# Mutating a nanobody against a glutathione S-transferase C-terminal domain-containing protein

The target, a protein from Alphaproteobacteria (possibly a single domain of it): KYRRQDWYPTEAPEEAAVVQWLMVAESEIARGPNDARLHDKFGYQIDVAGARAKAGRILEVLEQHLSTRDWLEVGRPTIADIACFPYVALSHEGGVSLEPYRAVRGWVDRIKALPDFTPMPAI

The starting nanobody: QVQLQESGGGLVQPGGSLRLSCAASGRTDNILIVSWFRQAPGKEREFVAVALWRRGTPFYADSVQGRFTVSRDDAKNTVYLQMNSLKPEDTAVYYCAIRVLLSLPNLRKYWGQGTQVTVSS

The site centred on a hydrophobic, helical surface of the target, including Leu22, Met23, Ile79 and Ile82. Around it lay aromatic Trp7 and Tyr8, charged Arg4, Glu15 and Glu26, and a loop spanning Leu114 to Met120. Numbering is sequential along each chain, without an antibody scheme.

All structures and binding outcomes here were computed, and none was measured experimentally. Each mutant was made from the incumbent, the best design up to that point, and compared with it.

## CDR3 and CDR2 on the target's helices

Arg99Asn/Leu107Ile altered two CDR3 residues: Arg99 formed a salt bridge with target Glu26, and Leu107 rested on target Ile82 and Ala83. Computed binding went down sharply. No reliable pose emerged, so the contacts could not show whether losing the charge or reshaping the leucine mattered more.

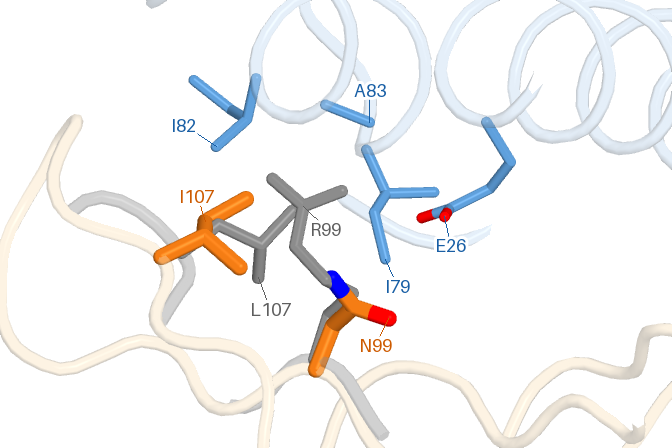
Arg99Asn/Leu107Ile, with old side chains in gray, new ones in orange, and target Glu26, Ile79, Ile82 and Ala83 in blue. In every panel, a dashed line is a polar contact in that particular model; the text goes by what most predictions agree on, which may be fewer bonds.

Val50Tyr/Arg55Ser changed CDR2. Val50 lay against target Leu22 and Met23, while Arg55 touched target Tyr8, hydrogen-bonded to the Pro9 backbone and paired with Glu15. The mutant was predicted to be very harmful. Its placement was uncertain, though crowding by tyrosine and loss of the salt bridge were both plausible causes.

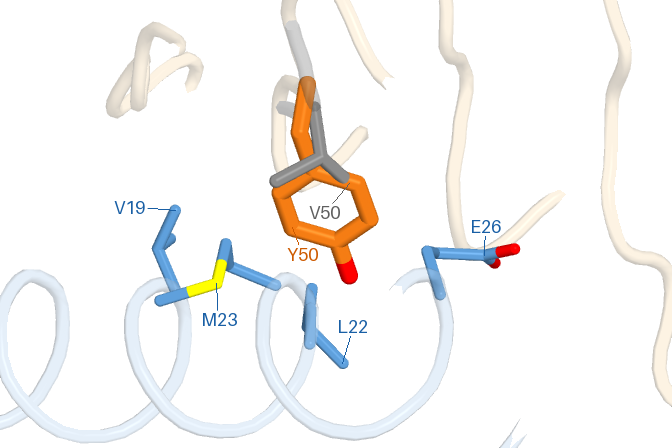
Val50Tyr, superimposed on the incumbent's pose, near target Leu22 and Met23.

In Thr57Ala/Leu104Tyr, the original threonine only grazed target Glu15 and Val19. Leu104 sat among target Trp7, Ile82, Leu114, Asp116 and Phe117, its backbone hydrogen-bonded to that of Thr118. The modelled interaction got much weaker. Neither new residue held a consistent contact, and the salt bridge from framework Glu44 to target Arg31 disappeared, suggesting a widespread disturbance.

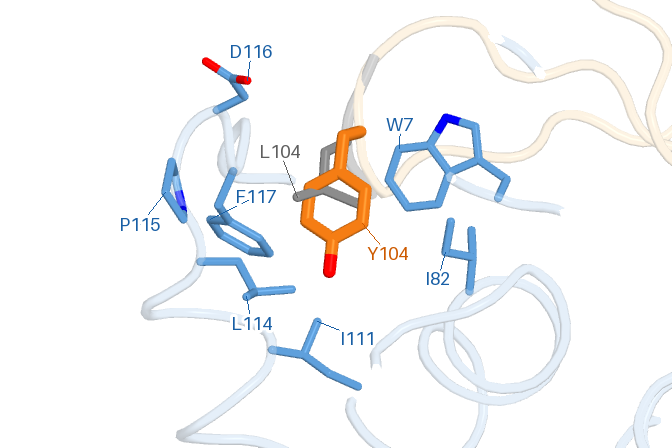
Leu104Tyr in the double mutant, with target Trp7, Ile82, Leu114 and Phe117.

Leu104Tyr alone replaced the same pocket leucine. It was inferior by the score, though less so than the double mutant, implying that Thr57Ala had added to that loss. Tyrosine retained target Trp7, Ile82 and the Thr118 bond but lost Leu114, Asp116 and Phe117. A rigid ring may have suited this pocket less well than leucine.

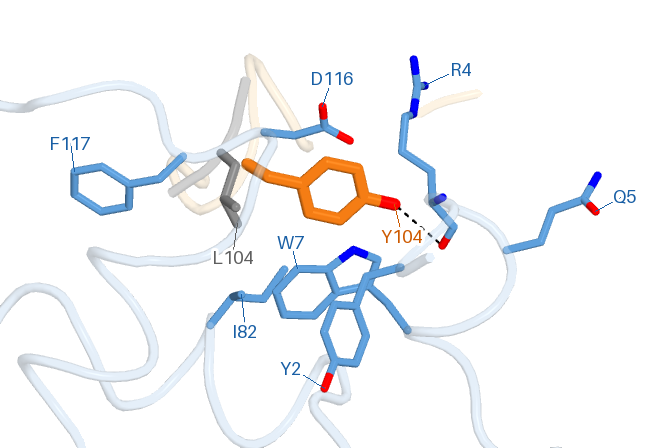
Leu104Tyr alone, with target Trp7, Ile82, Asp116 and Phe117.

Leu104Ala/Leu107Gly shortened the pocket leucine and removed the side chain covering target Ile82 and Ala83. This was predicted to diminish binding greatly. The complex could not be modelled with confidence, but the loss of so much hydrophobic surface was a likely cause.

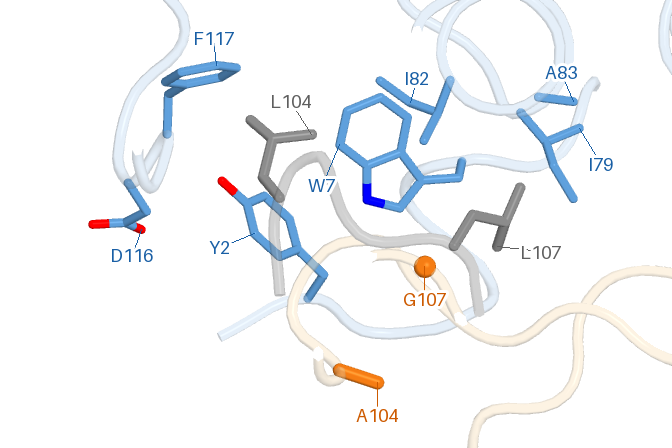
Leu104Ala/Leu107Gly, superimposed on the incumbent's pose, near target Trp7, Ile82, Ala83 and Phe117.

## CDR1 between target Arg4 and Leu22

Ile31Gln put a polar amide where isoleucine had brushed target Arg4 and Tyr8. Computed binding fell steeply. There was no dependable pose, and such light contacts did not explain the drop; Ile31 may have helped shape CDR1.

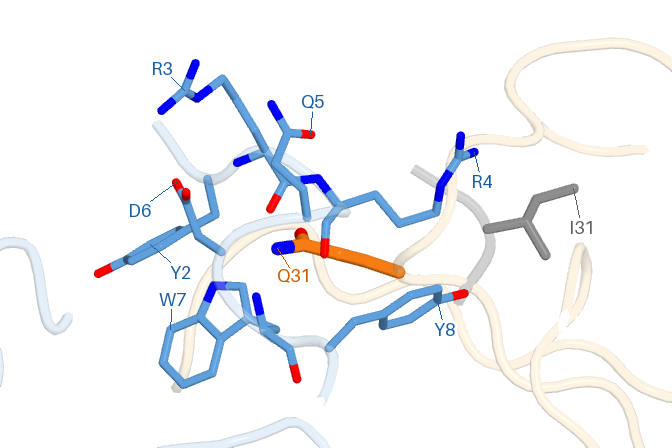
Ile31Gln, superimposed on the incumbent's pose, near target Arg4 and Tyr8.

Ile33Val took one carbon from a side chain that met target Leu22 and Ile79. The mutation was predicted to be helpful, and this mutant replaced the starting design as the incumbent. Valine kept only Leu22, but the backbones of binder Ile31, Trp53 and Leu104 gained hydrogen bonds to target Arg4, Tyr8 and Tyr2, respectively. The smaller residue perhaps let the loops settle closer.

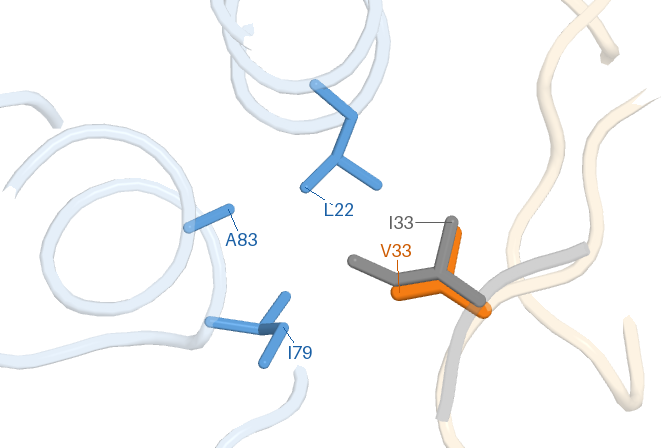
Ile33Val beside target Leu22, Ile79 and Ala83.

## CDR3 around target Trp7 and Ile82

Arg55Phe/Leu104Tyr replaced the arginine paired with target Glu15 and the pocket leucine, which now also reached target Tyr2. By the score, the mutant was far inferior. Phe55 kept target Tyr8 but lost the Glu15 salt bridge and Pro9 hydrogen bond, which its side chain could not form. Tyr104 stayed in the pocket, while CDR1 lost backbone bonds to target Arg4 and Tyr8.

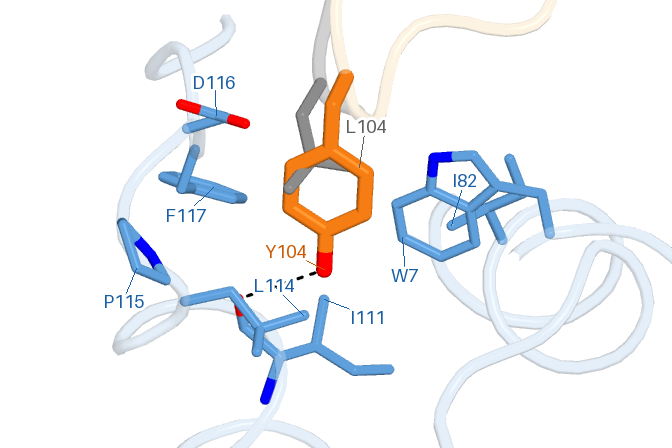
Leu104Tyr, made together with Arg55Phe, among target Trp7, Ile82, Ile111 and Phe117.

Leu104Tyr was then made alone in the Val33 incumbent, replacing the same leucine. The modelled interaction got weaker. Tyrosine occupied the pocket and hydrogen-bonded to the backbone of target Ile111, yet lost target Tyr2. An added hydrogen bond thus did not guarantee a gain, possibly because burying a hydroxyl has its own cost. The steeper fall with Arg55Phe suggested that the arginine's polar contacts mattered.

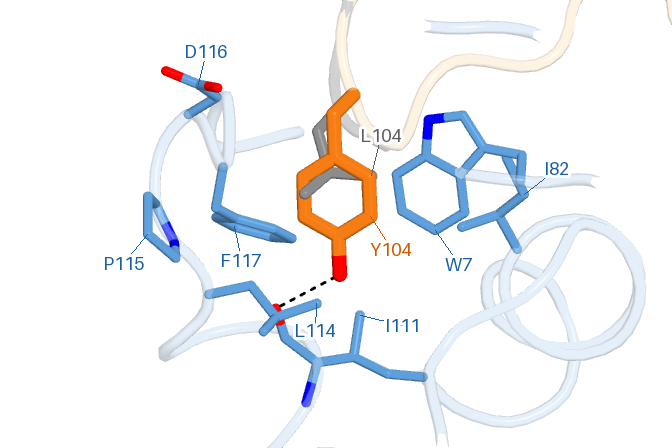
Leu104Tyr in the Val33 background, with target Trp7, Ile111, Leu114 and Phe117.

Arg99Gln/Leu101Phe changed the arginine bridging to target Glu26 and a leucine lying on target Tyr2 and Trp7. The pair was predicted to boost binding, and both mutations joined Val33 in the incumbent. Gln99 hardly reached Glu26, whereas Phe101 kept its aromatic neighbours and added target Ile82. Binder Val33 also regained target Ile79. Broader hydrophobic packing may have outweighed the lost salt bridge, although neither mutation was tested separately.

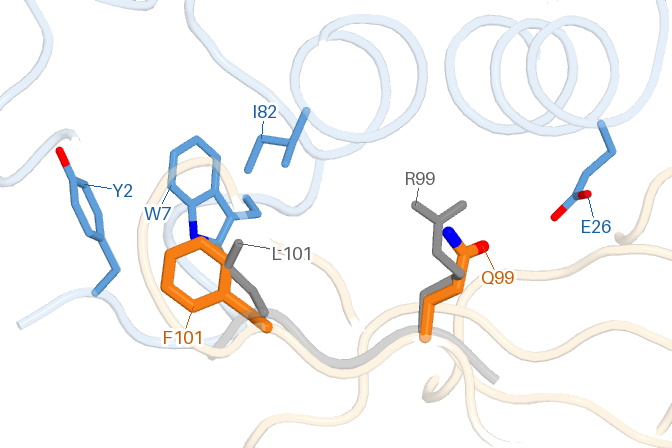
Arg99Gln/Leu101Phe with target Tyr2, Trp7, Glu26 and Ile82.

## The hydrophobic surface from target Tyr8 to Phe117

Leu32Phe enlarged a CDR1 residue nestled among target Arg4, Trp7, Tyr8 and Ile79, with a backbone hydrogen bond to Tyr8. Computed binding went far down. The nanobody shifted, leaving Phe32 against target Val19, Leu22 and Met23, and CDR1 lost backbone bonds to Arg4. The ring probably could not be accommodated without disturbing the loop.

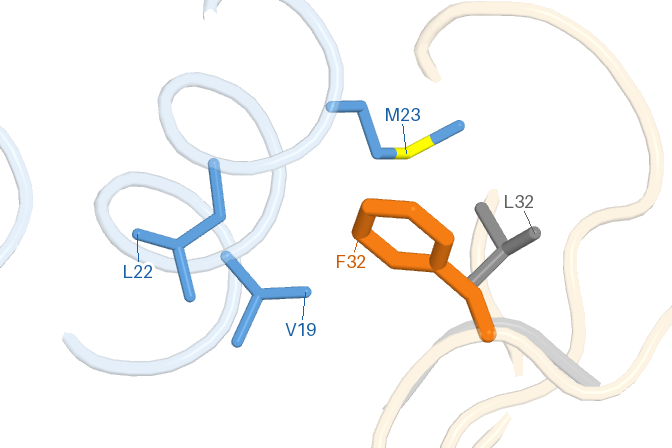
Leu32Phe, with the incumbent superimposed on the new pose, near target Val19, Leu22 and Met23.

Leu32Phe/Ala51Pro combined that substitution with a change at an alanine that skimmed target Val19. It was predicted to be strongly harmful. Here Phe32 stayed among the leucine's former neighbours but lacked the bond to target Tyr8, and binder Thr28 and Asp29 lost theirs to target Arg4. This again suggested a disturbed CDR1, with the proline's share unknown.

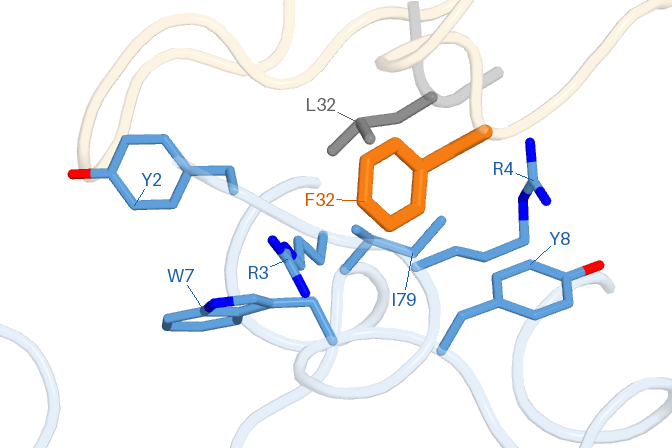
Leu32Phe, made together with Ala51Pro, among target Arg4, Trp7, Tyr8 and Ile79.

Val33Ile/Leu104Phe restored isoleucine against target Leu22 and Ile79 and replaced the leucine between target Trp7 and Phe117. The modelled interaction became far weaker. Ile33 kept valine's partners, while Phe104 reached target Ile111 and Asp116 but lost Tyr2. Both mutations may have contributed, since the predictions had already preferred valine at 33 and disfavored another ring at 104.

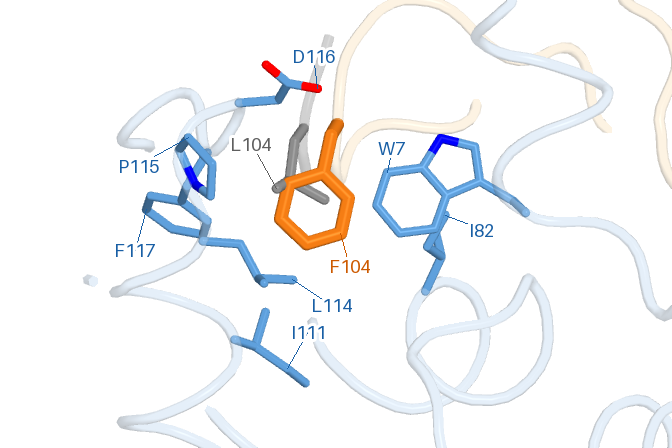
Leu104Phe among target Trp7, Ile82, Ile111 and Phe117.

## CDR1 and CDR2 beside target Arg4 and Glu15

Asn30Asp/Gly56Ser altered rim residues in faint contact with target Arg4 and Glu15, respectively. Computed binding went up, and both mutations entered the incumbent. The backbones of binder Ser56 and Thr57 now hydrogen-bonded to Glu15, although binder Arg54 lost its bond to target Tyr8. Asp30 remained peripheral. Serine may have steadied CDR2, and aspartate may have complemented the positive Arg4, but their effects were not separated.

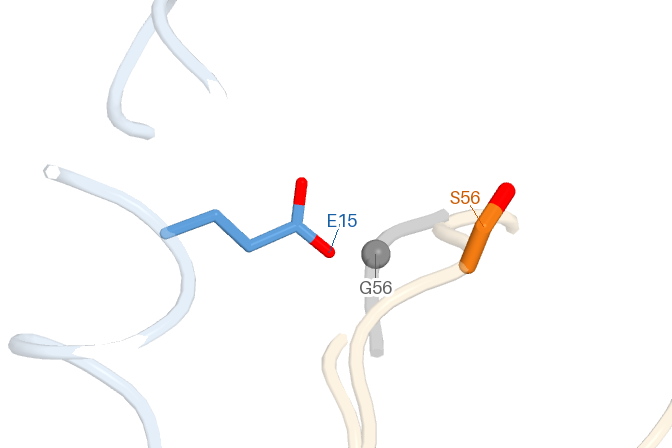
Gly56Ser beside target Glu15.

Asp29Asn/Leu52Ser replaced an aspartate whose backbone bonded to target Arg4 and a leucine tucked against target Tyr8, Pro9, Glu15 and Val19. The mutant was markedly inferior by the score. The nanobody moved, Asn29 made no lasting contact, and Ser52 retained only Tyr8. A small polar residue probably left the leucine's space unfilled, though Asp29Asn could also have contributed.

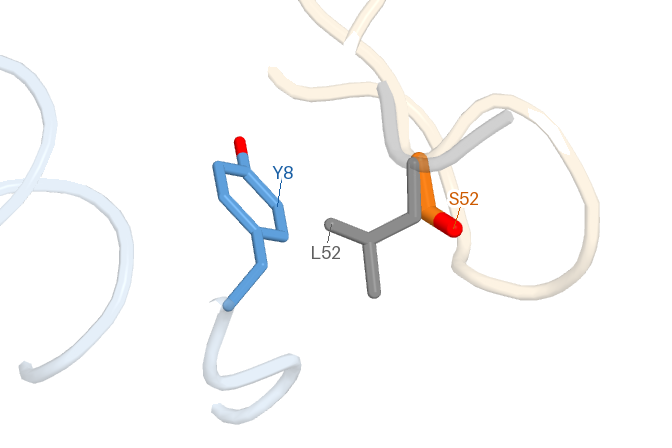
Leu52Ser, with the incumbent superimposed on the new pose, beside target Tyr8.

## The whole interface

The best design, Asn30Asp/Ile33Val/Gly56Ser/Arg99Gln/Leu101Phe, was far superior to the start by the score, and its interface was predicted with confidence.

Its sequence: QVQLQESGGGLVQPGGSLRLSCAASGRTDDILVVSWFRQAPGKEREFVAVALWRRSTPFYADSVQGRFTVSRDDAKNTVYLQMNSLKPEDTAVYYCAIQVFLSLPNLRKYWGQGTQVTVSS

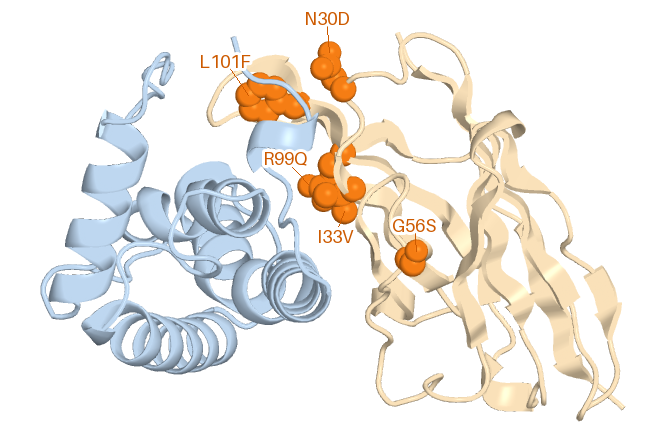
The final complex, with the target in pale blue, the nanobody in pale orange and the mutated side chains as orange spheres.

For this target, the predictions favored a closely fitted hydrophobic core, carried by binder Leu32, Leu52, Leu104 and Leu107 and supported by Val50, Phe59 and Pro105. Position 33 did better with valine than isoleucine, and an aromatic ring at 101 was favored together with Gln99. At the polar rim, the preferred design paired binder Arg55 with target Glu15 and binder Lys109 with target Glu26. It also carried Asp30 with Ser56, and made backbone hydrogen bonds to target Arg4, Tyr8, Glu15 and Thr118.

The predictions argued most directly against phenylalanine at binder position 32, tyrosine at 104 and glutamine at 31. Double mutants also cautioned against shrinking the leucines at 52, 104 and 107, enlarging Val50, replacing Arg55 or putting phenylalanine at 104.